Engineer: The target is a phosphopantetheine-binding protein from Actinomycetes, or possibly one domain of it: MELGEIRAVLLDHPEVRDAAVIAHEQRIVAYVVGTTEVREHCERSLPEYMVPATVIAVDRIPLNANGKVDRRALPDPDQASTPDETVAPRTVAEERIADIWEELLGVRAGVHQSFFALGGHSILAVRLISRLRAEFEVTLPVRVVFERPTIAQLGEEVEARIRAEIAALSDAELLAGADKV

The starting minibinder is: RRFLRRDTYRLRLRERRSGRPVTLELRRRPDGTWDVALLLRRGRVRFRISARKAEVLVAIFEAQ

Modelled complex:
Amino acid sequence: MELGEIRAVLLDHPEVRDAAVIAHEQRIVAYVVGTTEVREHCERSLPEYMVPATVIAVDRIPLNANGKVDRRALPDPDQASTPDETVAPRTVAEERIADIWEELLGVRAGVHQSFFALGGHSILAVRLISRLRAEFEVTLPVRVVFERPTIAQLGEEVEARIRAEIAALSDAELLAGADKV
Amino acid sequence: RRFLRRDTYRLRLRERRSGRPVTLELRRRPDGTWDVALLLRRGRVRFRISARKAEVLVAIFEAQ
């Protein structure tokens, strides 16, 4: 895992002045000086598994006497994720996914909160996927919830699959015409 | 709440490789479903979708 690569991508964002990236309980946590609105930026430049699960705003990146990031001085990722926990849906897809989550989990989730951290489990994940398939009329394998467990991630996945569905209609039509030429 | 206000939408898409524009037309039917036409160089592909899927399609492609 190249945490330095993640940091470099964060620093490429024009509104990020400094950054630190840590691995915390098998998830990637980013601390940024500047904007926390970095997810799309990271997703364009990084594989899915390297996109930070949590982005926390800090005033500065604390360093120890050796010049390394002082993890003890950073906010606790489990305590400091409250602002990200309140991020409201930003798209139609996210709004509908949030409504489905509320019906299944009994809570109104922020778009970056994990389904499983909010009480989701395997049986609910199957129900979630069934609801998403019906709501969006897309193919969506159950494994997606385990790999991409947030409303934001599922919204992106649903939109990507809808775009691919439309593109496949175009590709199939073009290929059929080309074959007969 | 998220009802589409118009009965017709013409959405411009781009082919992923060429960047060529492609038009997606949506027209509301009396029963509340939507007729969709994807306008291609050599013809069109037609299909029908629910109102809920039409709302998502419009949201996705109008934002471009």

Analyst: Every structure and outcome here is a computed prediction, with nothing measured in an assay.

Engineer: With the starting binder as the template, what do R41T and K53R do?

Analyst: The mutant ranks far worse and has no reliable placement on the target. Binder Arg41 has no lasting contact, but Lys53, in the binder's helix, forms a salt bridge with target Glu165 and packs against Glu137, hydrogen bonding to its backbone. Arginine keeps the charge, though its broader tip may fit poorly. Either mutation could be responsible.

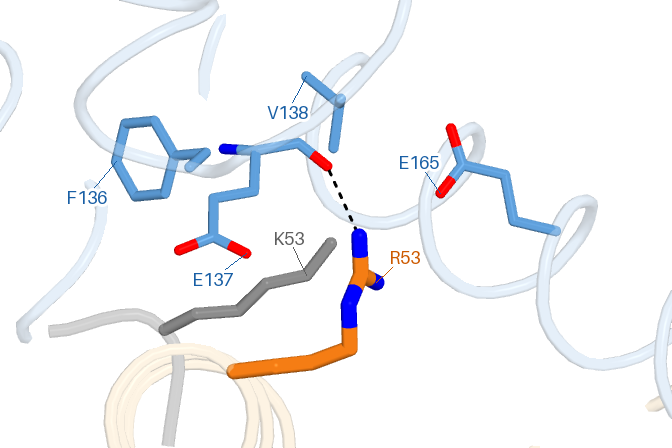
K53R near target Phe136, Glu137 and Glu165, with the old side chain gray, the new one orange and target residues blue. Here and below, any dashes link polar atoms that lie close in one sampled model; the discussion ignores those that don't recur across predictions.

Engineer: What about L38E with K53Y?

Analyst: The predicted effect is strongly negative, and the binding mode becomes uncertain. Leu38, on the binder's third strand, rests against target Ile166, Leu169 and Ser170. Glutamate would bring charge to that largely hydrophobic patch, while tyrosine cannot replace the lysine's salt bridge.

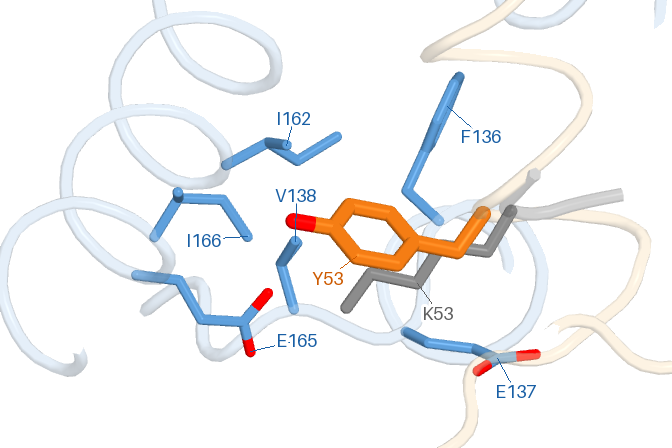
K53Y laid onto the template's pose, near target Phe136, Glu137 and Glu165.

Engineer: And R6A, in a loop near the N-terminus?

Analyst: It ranks far worse, with no dependable pose. Binder Arg6 makes no persistent contact with the target, so the contacts don't explain this.

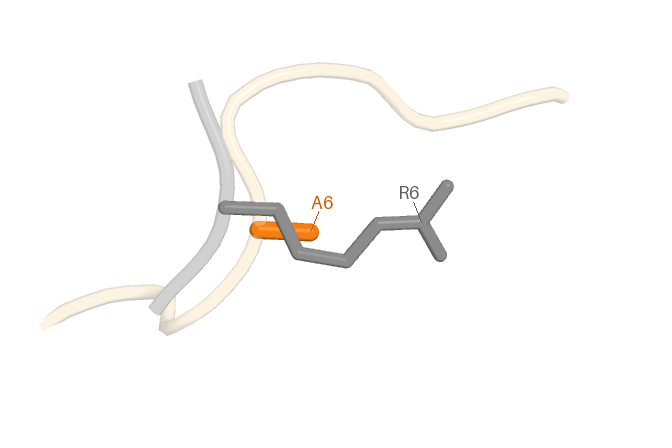
R6A, with no target residue close enough to be drawn.

Engineer: How does L38A fare?

Analyst: Far worse, with no clear docking. Alanine is probably too short to cover target Ile166 and Leu169. As a lone mutation, it suggests that the leucine's bulk matters.

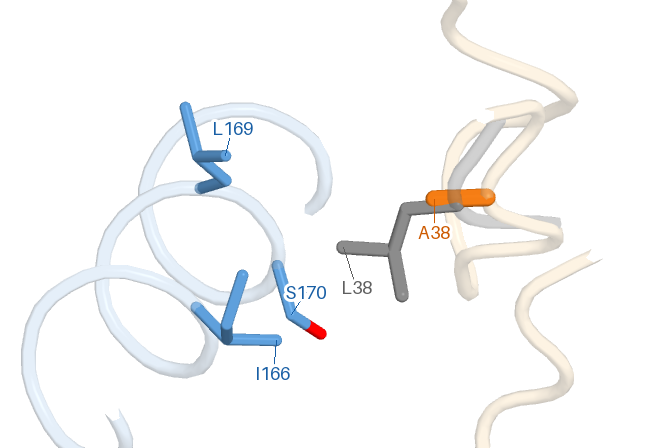
L38A laid onto the template's pose, beside target Ile166, Leu169 and Ser170.

Engineer: Suppose we combine L38M, R42V and V56L.

Analyst: The predicted effect is sharply negative, leaving the complex ill-defined. In the template, binder loop residue Arg42 only grazes target Gly177, while helical Val56 sits against target Phe136 and Ile162. Positions 38 and 56 stay hydrophobic, so shape may matter, but the mutations can't be separated.

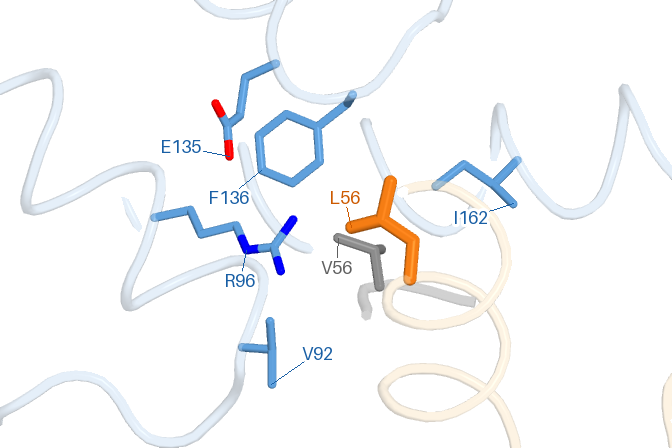
V56L among target Val92, Phe136 and Ile162.

Engineer: What does K53Y do alone?

Analyst: This ranks far worse too, without a settled pose. It isolates position 53, where a neutral ring seems a poor substitute for an amine that pairs with target Glu165.

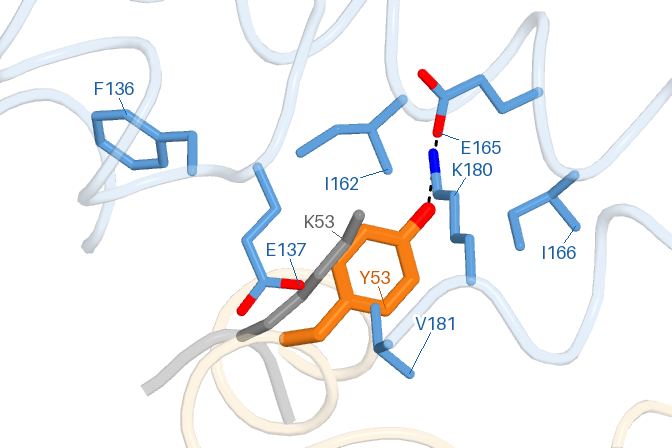
K53Y near target Phe136, Glu137, Ile162 and Glu165.

Engineer: And R2W with L38I?

Analyst: The predicted effect is negative, and the placement is unreliable. Tryptophan cannot form the salt bridge that binder loop residue Arg2 makes with target Glu95. Isoleucine branches closer to the backbone than leucine and may meet the Leu169 patch differently. Either could contribute.

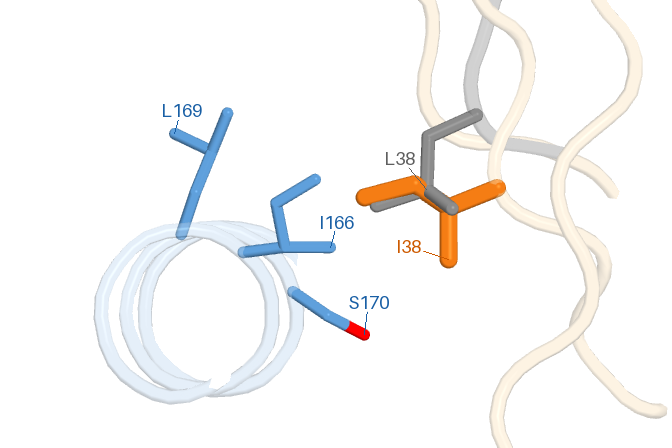
L38I beside target Ile166, Leu169 and Ser170.

Engineer: What if we reverse a charge with K53D?

Analyst: The mutant ranks far worse, and no convincing complex emerges. Aspartate would face target Glu137 and Glu165, probably turning attraction into repulsion.

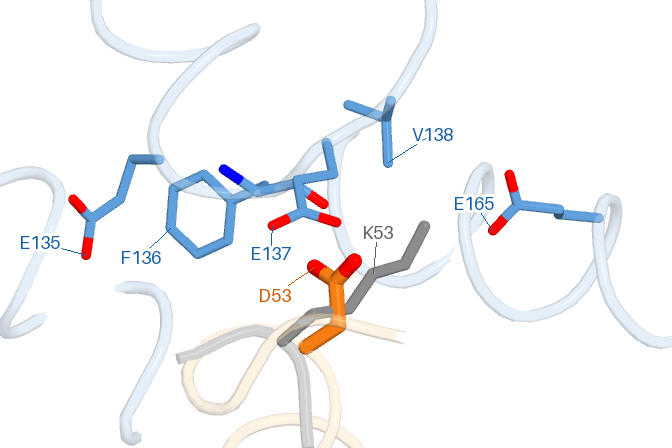
K53D laid onto the template's pose, near target Glu135, Glu137 and Glu165.

Engineer: How about K53R with V56A?

Analyst: Strongly negative in the prediction, with the pose in doubt. Alanine would offer target Phe136 and Ile162 less surface than valine does. Arginine at 53 again comes with another mutation, so its own cost is unknown.

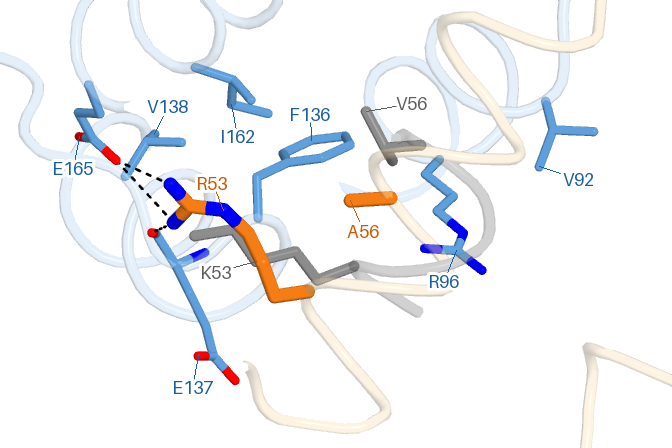
K53R and V56A near target Phe136, Glu137, Ile162 and Glu165.

Engineer: What happens with F3Y and R52Y?

Analyst: The mutant ranks far better and becomes the template. Arg52, in the binder's helix, had a salt bridge with target Glu135 but lay close to the like-charged Arg96. Tyr52 packs against both and against Phe136, plausibly relieving repulsion while adding buried surface. Binder Phe3 had no stable contact, whereas Tyr3 hydrogen bonds to target Glu95 and lies against Glu95 and Arg96.

Elsewhere, the backbone of binder Arg1 gains a hydrogen bond to Arg96, and binder Ser50 bonds to the Glu135 backbone, while binder Leu38 and Val45 lose some packing. Neither tyrosine can take sole credit.

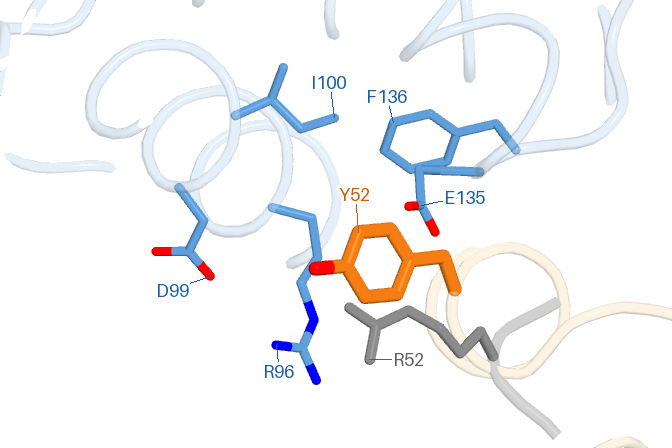
R52Y beside target Arg96, Ile100, Glu135 and Phe136.

Engineer: On that template, what do E55R and V56A give?

Analyst: A large negative predicted effect, with no trustworthy pose. Glu55, in the binder's helix, forms a salt bridge with target Arg96, which arginine would likely repel. Alanine would also shrink the side chain nestled among target Ala93, Phe136 and Ile162.

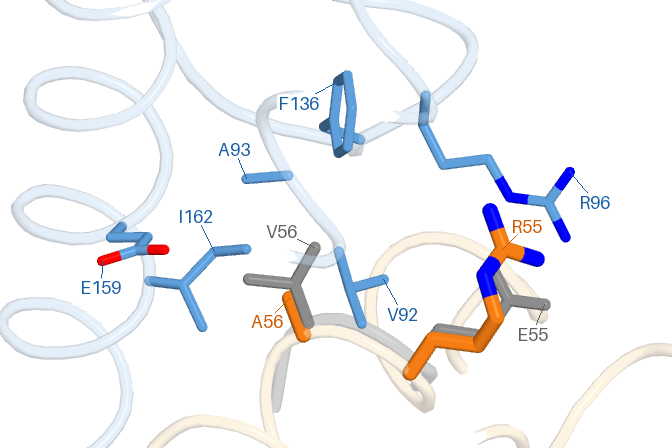
E55R and V56A laid onto the template's pose, near target Arg96, Phe136 and Ile162.

Engineer: And L13Y, on the first strand?

Analyst: It ranks better and is carried forward. Binder Leu13 only brushes target Ile166, whereas tyrosine packs against it. The longer reach probably accounts for the gain, although binder Lys53 loses its packing with target Glu137.

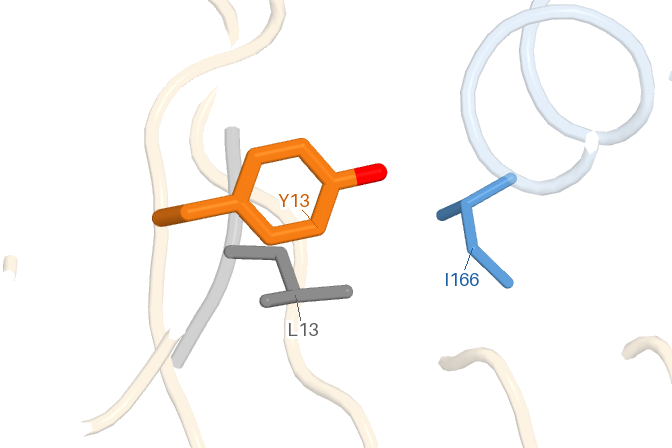
L13Y beside target Ile166.

Engineer: What about R48I with E55V?

Analyst: The predicted effect is strongly negative. Position 48, on the binder's fourth strand, just skims target Glu137 either way. Val55 packs against target Val92 but gives up the salt bridge to Arg96, and binder Arg1 loses its hydrogen bond to that same arginine. New hydrogen bonds from the backbone of binder residues 41 and 42 to target Glu173 apparently don't compensate. The lost bridge is the likelier cause, though it isn't isolated.

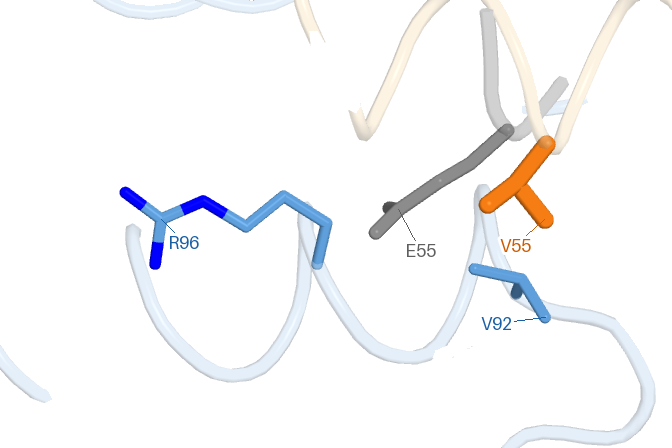
E55V near target Val92 and Arg96.

Engineer: How do E15R and R42Y fare?

Analyst: They rank far worse, with no well-defined complex. Glu15, on the binder's first strand, is near target Asp171, so arginine might seem to remove a repulsion. But tyrosine also replaces binder Arg42, which now rests on target Glu173 and Gly177. Losing a positive charge there might outweigh any benefit.

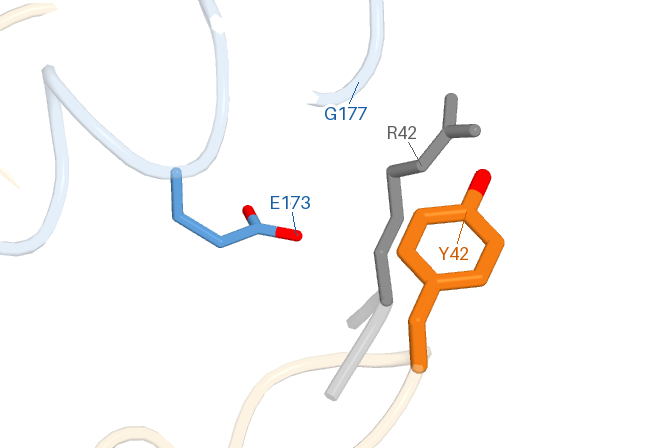
R42Y laid onto the template's pose, near target Glu173 and Gly177.

Engineer: And Y13M, L38Y and S50L together?

Analyst: The predicted effect is heavily negative, and the docking is uncertain. The mutant gives up the ring against target Ile166 and puts a larger residue against Leu169. It also removes the hydroxyl of Ser50, in the loop before the binder's helix, which bonds to the target's Glu135 backbone. Any of these could matter.

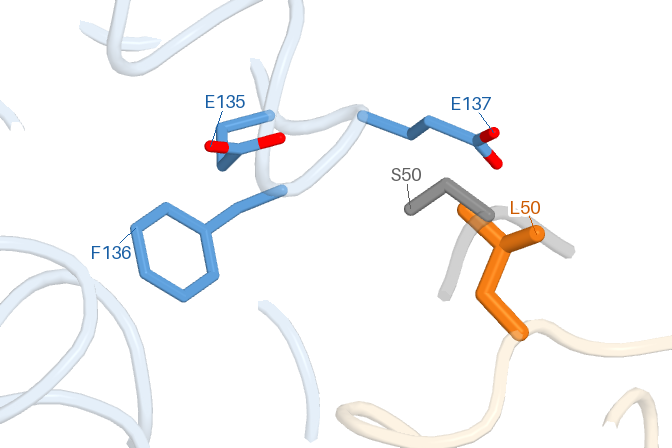
S50L near target Glu135, Phe136 and Glu137.

Engineer: What do R42L and K53E do?

Analyst: The mutant ranks far worse and lacks a credible pose. Leucine removes a positive charge beside target Glu173, and glutamate puts a negative one beside Glu165. That echoes K53D, although the blame here may be shared.

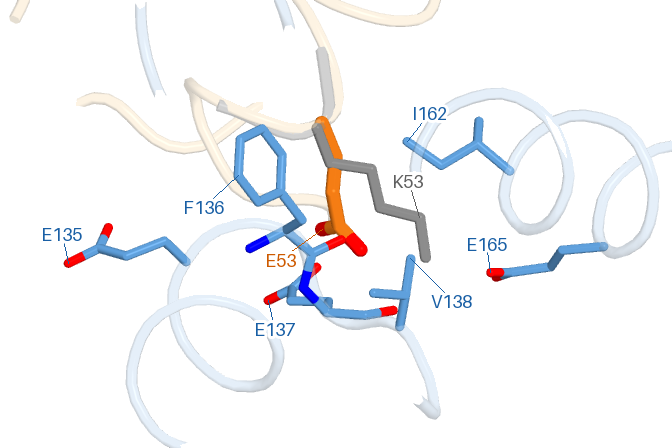
K53E laid onto the template's pose, near target Glu135, Glu137 and Glu165.

Engineer: What about L40T, R41N and I49A?

Analyst: The predicted effect is positive, and this becomes the template. On the binder's third strand, Thr40 keeps leucine's contact with target Ser170 but drops the one with Glu173. Loop position 41 still has no lasting contact, and strand position 49 still only grazes Glu137.

The gains lie elsewhere: binder Tyr13 trades packing on target Ile166 for a hydrogen bond to Arg163, and binder Glu15 packs against Ala167, though binder Arg16 nears the like-charged Arg163. The smaller side chains may let the sheet settle differently, but no single mutation can be credited.

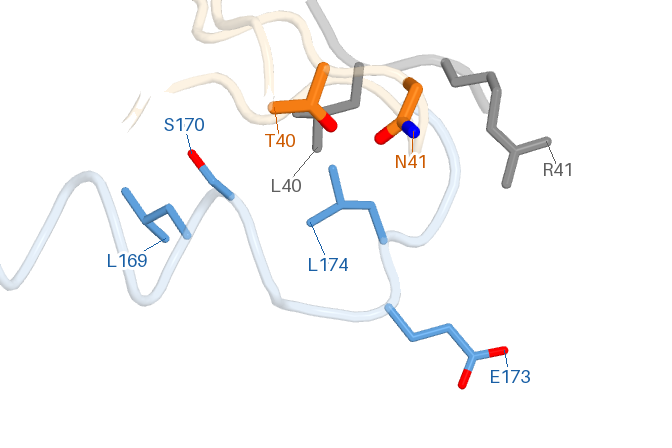
L40T and R41N near target Leu169, Ser170 and Glu173.

Engineer: And R42T with Y52F?

Analyst: It ranks worse. Binder Arg42 now hydrogen bonds to the backbone of target Asp171, whereas threonine merely brushes Glu173. Phe52 keeps tyrosine's packing against target Arg96, Ile100, Glu135 and Phe136, while binder Phe47 loses contact with target Lys180. The lost hydrogen bond is a plausible cause, but the missing tyrosine hydroxyl may count too.

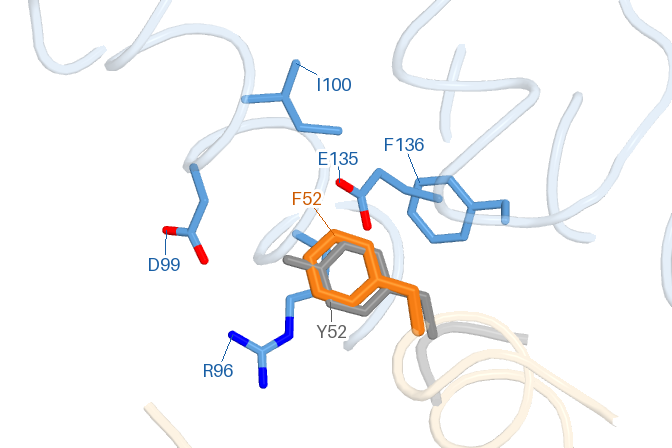
Y52F among target Arg96, Ile100, Glu135 and Phe136.

Engineer: Which design is best overall?

Analyst: The template carrying F3Y, L13Y, L40T, R41N, I49A and R52Y ranks far better than the start and has a confidently predicted interface: RRYLRRDTYRLRYRERRSGRPVTLELRRRPDGTWDVALLTNRGRVRFRASAYKAEVLVAIFEAQ

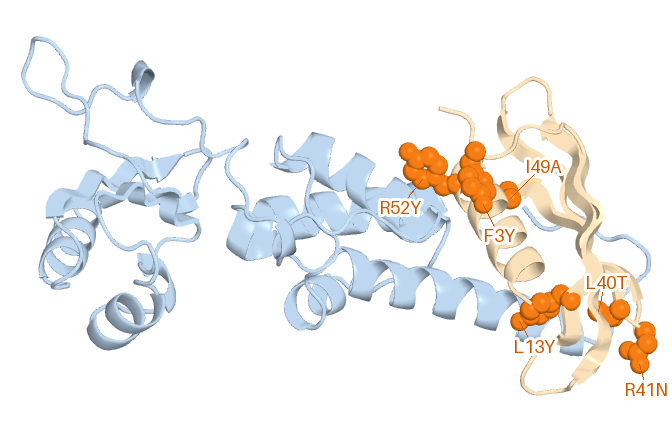
The whole final complex, with the target pale blue, the binder pale orange and side chains that differ from the start as orange spheres.

Engineer: So what does this target want from a binder?

Analyst: The predictions favor a hydrophobic core with matched charges around it. In the binder's helix, Val56, Leu57, Ala59, Ile60 and Phe61 cover target Val92, Phe136, Ile162 and Ile166, while Leu38, Val45 and Phe47 from the sheet cover Leu169. Around them, the favored residues are Lys53 for target Glu165, Glu55 for Arg96, a small hydrogen-bonding Ser50 by Glu135, and Arg42 reaching toward Asp171. Tyrosine suits position 13, near target Arg163 and Ile166, and the top-ranked designs also carry it at 3 and at 52, where its ring lies against Arg96 and Phe136.

The predictions disfavor acidic or aromatic residues at 53, alanine at 38 and, in the starting design, alanine at 6, despite that position's lack of contacts. Every mutant altering Glu55, Val56 or Arg42 also ranks worse, though always with other mutations present, so those cautions are less certain.